Client: The target is Gin, the inhibitor of sigma-G from Bacillales.

Target sequence: MTSIIDRMISINNYKNKVKWCVICDQGWVEILKEAKSNKLILCCSECESTWEHPNYVHNAEKASSTDELLVEPDDDEIKHWEKYIIER

Starting nanobody: QVQLVESGGGLVQPGGSLRLSCAASGSFSNVAYIGWYRQAPGKQRELVAHITSDGTLKYADSVKGRFTISRDNAKNTVYLQMNSLKPEDTAVYYCNEQAAYSPGRGYYDSGPSSSWGQGTQVTVSS

Computed backbone of the complex, before any changes:
Amino acid sequence: MTSIIDRMISINNYKNKVKWCVICDQGWVEILKEAKSNKLILCCSECESTWEHPNYVHNAEKASSTDELLVEPDDDEIKHWEKYIIER
Amino acid sequence: QVQLVESGGGLVQPGGSLRLSCAASGSFSNVAYIGWYRQAPGKQRELVAHITSDGTLKYADSVKGRFTISRDNAKNTVYLQMNSLKPEDTAVYYCNEQAAYSPGRGYYDSGPSSSWGQGTQVTVSS
């Protein structure tokens, strides 16, 4: 039973989505940024599995983890990975 | 809500120094870092320096050894000491506070995760 509010929350919960997570099957892999290194990283919104590049996010064996704080990057920072982002 | 106000910019000769200040009113509940970015005309905004929540400092390679970021927690203010300034340092300097990403919390948090000041102009010219 999905309300309009629940659907709107689900639609807006994730930014810069690349792939539905192959590890947990419960969240989106998003483009994020490591706070200390300022490097981009892929991270599942639910299980927090990480990948170094969008090309690897389909591969569970290439998944890793991080203890680093992550932040949402600017649109300018992810411009070279825009082609990997699933619309909405 | 976080409001950031920069000050201390100006015109200075090459080799000179300036100290920028960023006064913050409020803070995100889970801060990842606070620091400085800059944007020169026609270029993308770039990191200059930031302090992560655990106190770790990060500098862009182009400013290492010349710029020093520091924080005065009592005044809720972050500083950027800029020494040995070069014409290439000419830019608008922005203070930024960035909230940490929290997995799964996006369901209930639709507000901005980043706060920016209005910027202060630094011009290095003979």

Consultant: All structures and binding effects here are computed rather than measured, so they may be mistaken.

Client: Numbering each chain sequentially, what do p.Thr56Ile and p.Tyr101Ser do?

Consultant: Thr56 in CDR2 rests against target Lys36. Tyr101 in CDR3 touches target Leu32, Leu70 and Val71, and hydrogen-bonds to Glu30 and, backbone to backbone, Leu70. Predicted binding is greatly reduced, with no reliable pose. Losing the ring is a likely cause, though neither mutation is isolated.

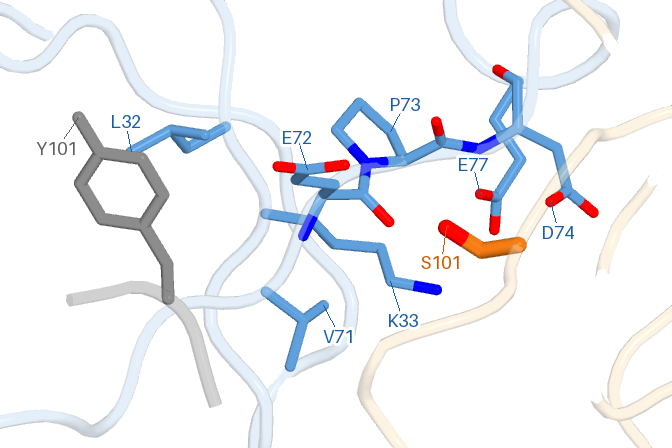
p.Tyr101Ser overlaid on the earlier pose near target Leu32, Val71 and Glu72, with the old side chain gray, the new orange and target residues blue. Only one of the repeated predictions is pictured each time, with dashes for its possible hydrogen bonds; only those that persist from model to model count as bonds in the text.

Client: What about p.Ala32Trp, p.Ser53Asp and p.Gly106Tyr?

Consultant: Ala32 in CDR1 grazes target Ala35, Leu69 and Val71; Ser53 in CDR2 grazes target Leu69, and Gly106 in CDR3 target Asn13. The variant is predicted to weaken binding severely. No credible complex emerges, perhaps because the large rings lack room.

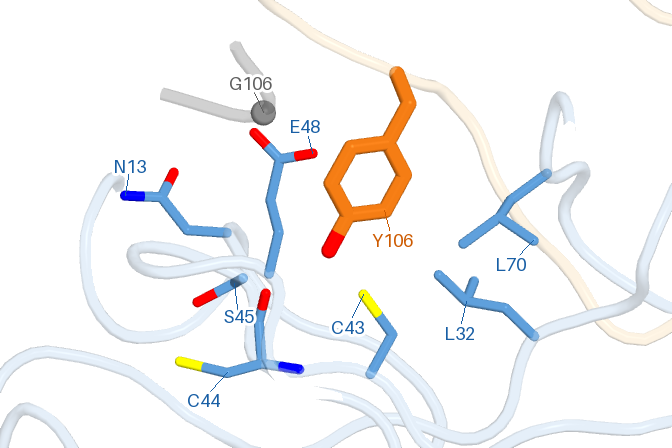
p.Gly106Tyr overlaid on the earlier pose, near target Asn13, Cys44 and Ser45.

Client: And p.Ala99Ile, p.Tyr101Phe and p.Tyr107Ala, all in CDR3?

Consultant: Ala99 brushes target Val71, Tyr101 bonds to target Glu30, and the Tyr107 backbone to target Asn13. This set is far inferior by the score. Phenylalanine lacks tyrosine's hydrogen-bonding hydroxyl, but without a dependable pose the cause stays open.

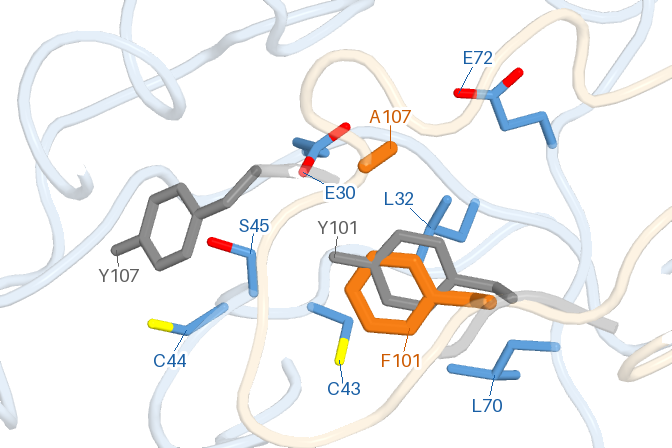
p.Tyr101Phe and p.Tyr107Ala, with target Glu30, Leu32 and Leu70.

Client: How does p.Thr52Phe fare?

Consultant: Thr52 in CDR2 lies against target Lys36. The mutation is expected to enhance affinity, and this becomes the working design. Phe52 covers target Ala35 as well as Lys36, to which binder Thr56 and Lys58 gain hydrogen bonds. Binder Tyr33, Tyr37 and His50 lose theirs to the target, but the added nonpolar contact and new bonds apparently outweigh that.

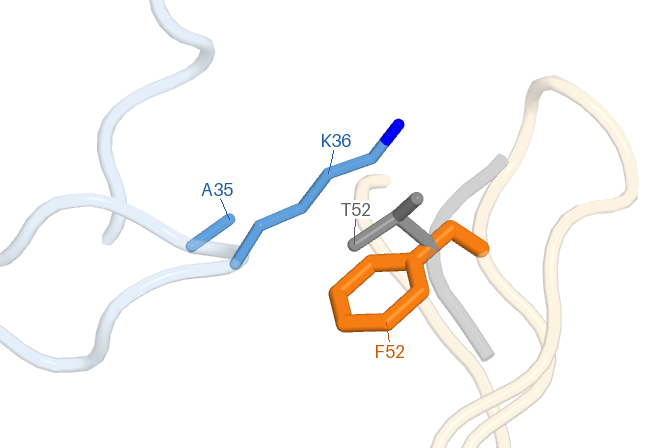
p.Thr52Phe beside target Ala35 and Lys36.

Client: What follows from p.Phe52Ser with p.Tyr108Ala?

Consultant: Phe52 has that contact with target Ala35 and Lys36, while Tyr108 in CDR3 skims target Asn13. The pair is predicted to diminish binding sharply. The placement becomes uncertain, plausibly through loss of the Phe52 ring.

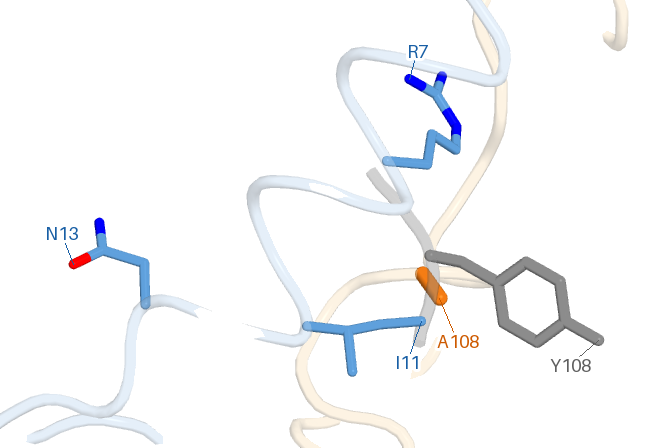
p.Tyr108Ala, with target Arg7, Ile11 and Asn13.

Client: And p.Ala32Phe, p.Gln98Arg and p.Ser113Asn?

Consultant: Binder Ala32 makes only glancing contacts. In CDR3, Gln98 leans on target Val71 and Ser113 hydrogen-bonds to target Glu72. Predicted binding is much reduced, and no convincing pose remains. All three side chains grow, so crowding is possible.

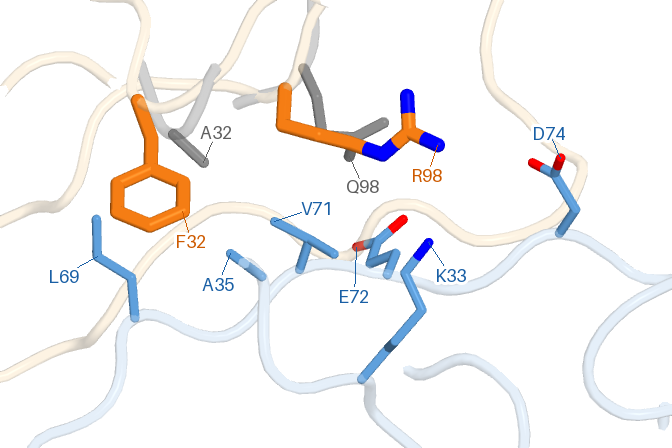
p.Gln98Arg and p.Ala32Phe overlaid on the earlier pose, near target Lys33, Leu69 and Val71.

Client: What does p.Ala100Trp do alone?

Consultant: Ala100 in CDR3 lightly contacts target Leu69, Leu70 and Val71. The mutation is expected to reduce affinity. Binder Trp100 and Ala32 now press on target Leu69, but binder Tyr101 loses its packing against target Glu30. The bulky ring may disturb its neighbor.

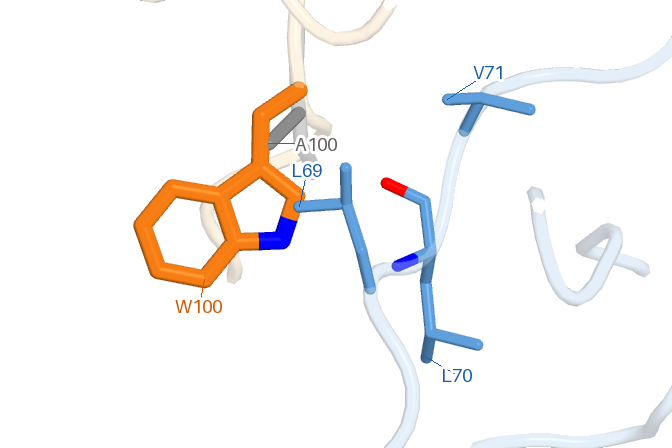
p.Ala100Trp beside target Leu69, Leu70 and Val71.

Client: And p.Ser113Glu?

Consultant: Binder Ser113 hydrogen-bonds to target Glu72. This change is predicted to weaken binding greatly. Glu113 finds no lasting contact, probably because a hydrogen-bond donor gives way to a negative charge near acidic target residues.

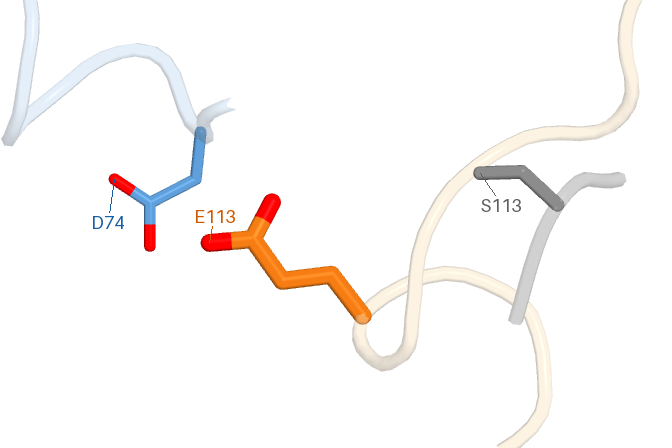
p.Ser113Glu near target Asp74, with the old binder overlaid on the new pose.

Client: What about p.Ala32Ile with p.Gly104Leu?

Consultant: Binder Ala32 just reaches target Ala35, Leu69 and Val71, and Gly104 in CDR3 shares a backbone hydrogen bond with target Ser45. By the score, the variant is far inferior. It has no trustworthy pose; position 32 may need to stay small, or the loop may need glycine's flexibility.

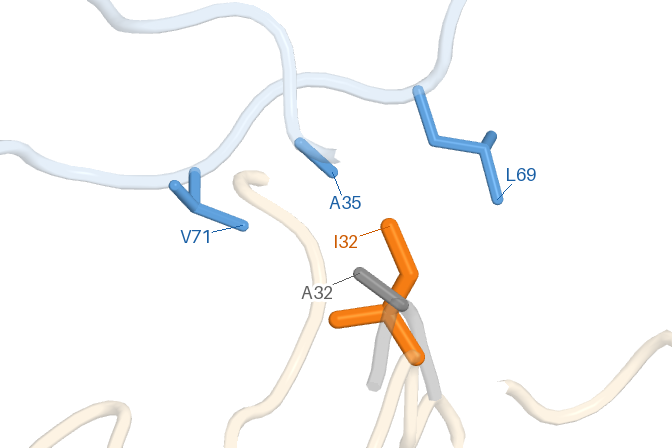
p.Ala32Ile, with target Ala35, Leu69 and Val71.

Client: And p.Phe52Asp, p.Arg105Leu and p.Gly106Trp?

Consultant: Phe52 covers target Ala35 and Lys36, whereas Arg105 and Gly106 in CDR3 have no stable contacts. Predicted binding is heavily reduced. The pose is unresolved, and removing Phe52 is again a suspect.

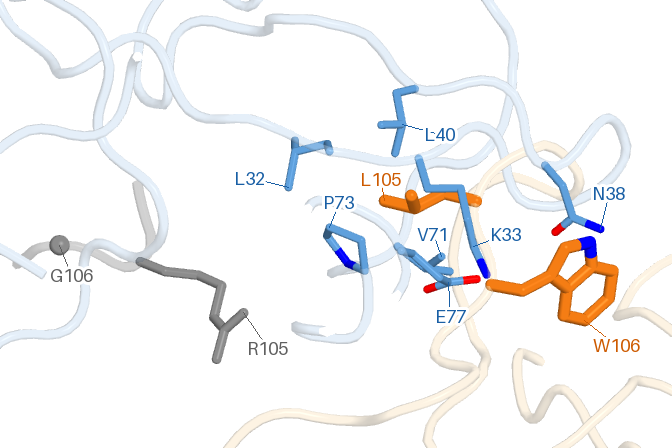
p.Arg105Leu and p.Gly106Trp overlaid on the earlier pose, with target Leu32, Lys33 and Val71.

Client: How do p.Gly106Ser and p.Tyr107Thr compare?

Consultant: Neither CDR3 residue holds the target steadily in the working design. Predicted binding is essentially unchanged, so the mutations are not kept. The Ser106 backbone bonds to target Glu46 and Thr107 brushes target Asn13, apparently adding little.

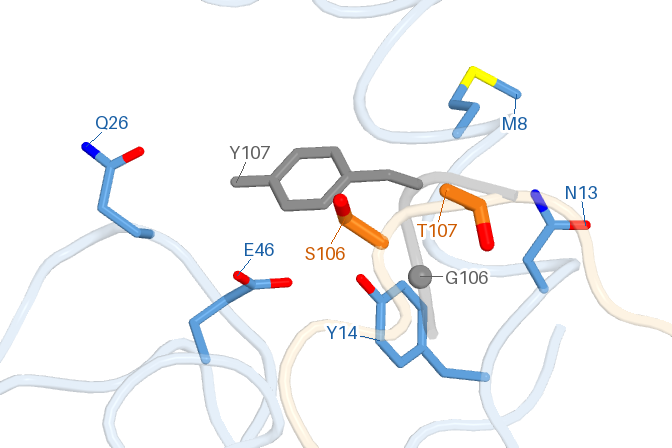
p.Tyr107Thr and p.Gly106Ser, with target Met8, Asn13 and Glu46.

Client: What happens with p.Gln98Glu?

Consultant: Binder Gln98 sits against target Val71. The swap is expected to reduce affinity drastically, leaving no reliable pose. The shape hardly changes, so the likely cost is a negative charge beside nonpolar Val71 and acidic Glu72 of the target.

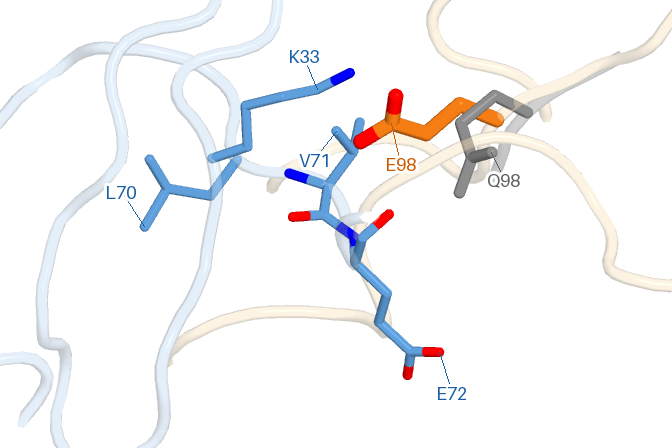
p.Gln98Glu overlaid on the earlier pose, near target Lys33, Val71 and Glu72.

Client: And p.Arg105Asp with p.Tyr108Asp?

Consultant: Binder Arg105 has no persistent partner, and Tyr108 only grazes target Asn13. The pair is predicted to diminish binding. Neither aspartate settles on the target, so contacts explain little; repulsion from the acidic target may contribute.

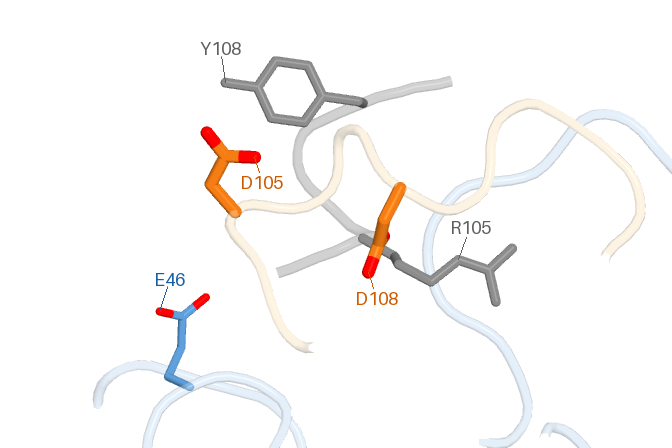
p.Tyr108Asp and p.Arg105Asp with target Glu46, the old binder overlaid on the new pose.

Client: What about p.Asp54Glu and p.Tyr101Asn?

Consultant: Asp54 in CDR2 forms a salt bridge with target Lys36, and Tyr101 engages target Glu30, Leu32 and Leu70. This variant is far inferior by the score. No pose is dependable, consistent with needing a ring at 101, although the longer acid at 54 could also matter.

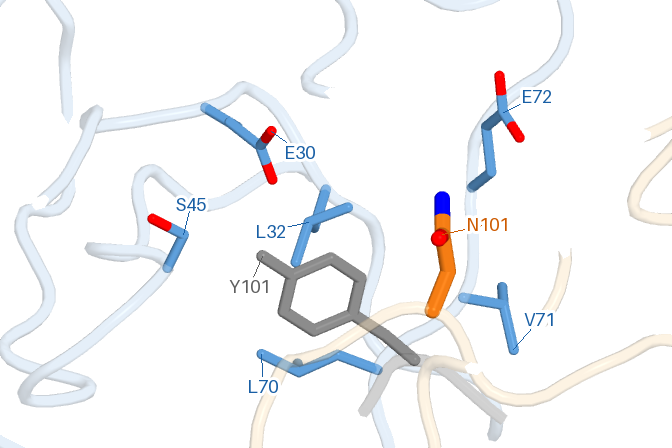
p.Tyr101Asn, with target Glu30, Leu32 and Leu70.

Client: And p.Ala100Ile with p.Tyr101Trp?

Consultant: Ala100 skims target Leu69 through Val71, while Tyr101 has the contacts just described. Predicted binding is improved, and both enter the working design. Ile100 rests on target Leu69. Trp101 gives up the bond to target Glu30, keeps the backbone bond to Leu70, and spreads over Leu32, Cys43, Ser45, Glu48, Leu70 and Val71. The larger ring probably fills this patch better, though Ile100 may share the credit.

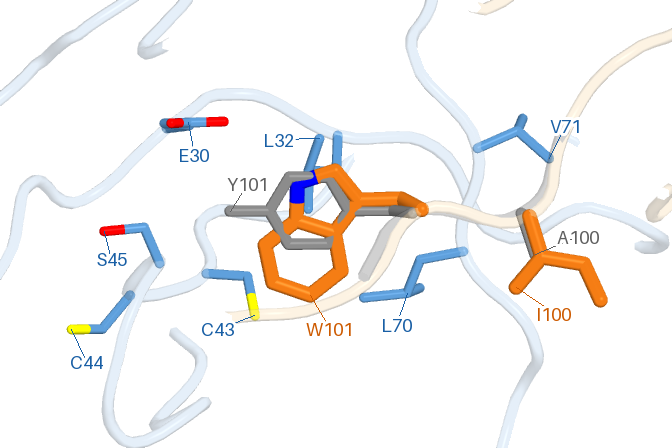
p.Tyr101Trp and p.Ala100Ile, with target Leu32, Cys43, Ser45 and Leu70.

Client: What do p.Thr56Tyr, p.Trp101Tyr and p.Arg105Tyr do?

Consultant: Thr56 hydrogen-bonds to target Lys36, Trp101 fills that patch, and Arg105 now forms a salt bridge with target Glu72. Together they are predicted to weaken binding severely. Tyr56 touches target Lys36 without the bond, Tyr105 loses the bridge, and Tyr101 regains target Glu30 but covers less. Any of these losses could contribute.

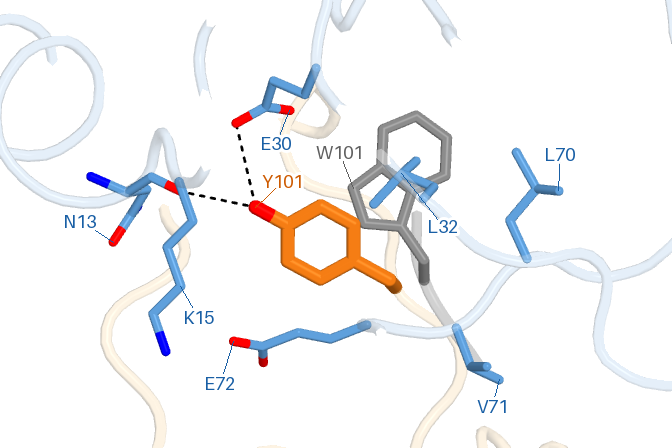
p.Trp101Tyr, with target Glu30, Leu32, Leu70 and Val71.

Client: And p.Ala99Glu with p.Ile100Tyr?

Consultant: Ala99 brushes target Leu70 and Val71, and Ile100 lies on target Leu69. Predicted binding is about level, so the working design stands. Glu99 scarcely reaches target Val71 and Tyr100 still meets target Leu69, suggesting some tolerance here.

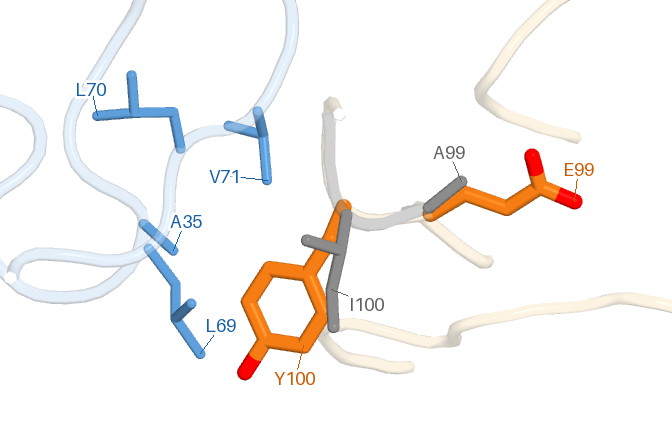
p.Ile100Tyr and p.Ala99Glu, with target Leu69, Leu70 and Val71.

Client: What about p.Thr56Asp, p.Tyr107His and p.Ser113Thr?

Consultant: Thr56 bonds to target Lys36, Tyr107 now lies against target Met8 and Glu46, and Ser113 bonds to target Glu72. The combination is predicted to boost binding and is carried forward. Asp56 makes a salt bridge with target Lys36, Thr113 preserves the bond to target Glu72, and His107 has no firm contact. The charge pair is a plausible reason, though no variant isolates it.

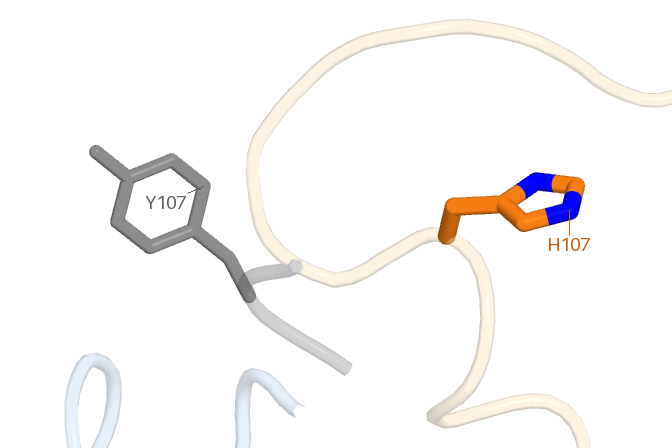
p.Tyr107His, with the old binder overlaid on the new pose and no target residue close enough to draw.

Client: Which design is best overall?

Consultant: That one, with predicted binding greatly improved over the start. It carries p.Thr52Phe, p.Thr56Asp, p.Ala100Ile, p.Tyr101Trp, p.Tyr107His and p.Ser113Thr, and its interface is modelled with confidence.

Final sequence: QVQLVESGGGLVQPGGSLRLSCAASGSFSNVAYIGWYRQAPGKQRELVAHIFSDGDLKYADSVKGRFTISRDNAKNTVYLQMNSLKPEDTAVYYCNEQAIWSPGRGHYDSGPTSSWGQGTQVTVSS

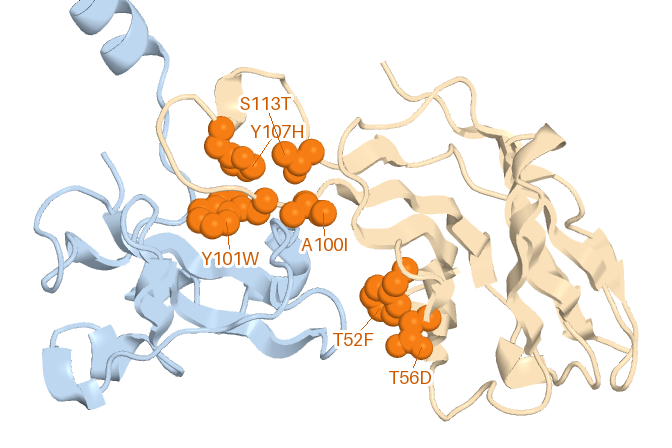
The whole final complex, with the target pale blue, the binder pale orange and side chains that differ from the start as orange spheres.

Client: So what does this target want from a binder?

Consultant: The predictions favor a large aromatic at binder position 101, against target Leu32, Cys43, Leu70 and Val71, with isoleucine or tyrosine at 100 on target Leu69. Backbone bonds from binder Trp101 and Gly104 tie CDR3 to target Leu70 and Ser45. Around target Lys36, they favor a ring at binder position 52, the one gain shown by a lone mutation, and aspartates at 54 and 56. Neutral Gln98 suits target Val71, and a small hydroxyl side chain at 113 suits target Glu72.

They disfavor glutamate at binder positions 98 or 113 and tryptophan at 100. Less certainly, because the evidence comes from combined mutations, they also disfavor small polar replacements for the rings at 52 and 101, bulk at 32 or 104, and paired acids at 105 and 108.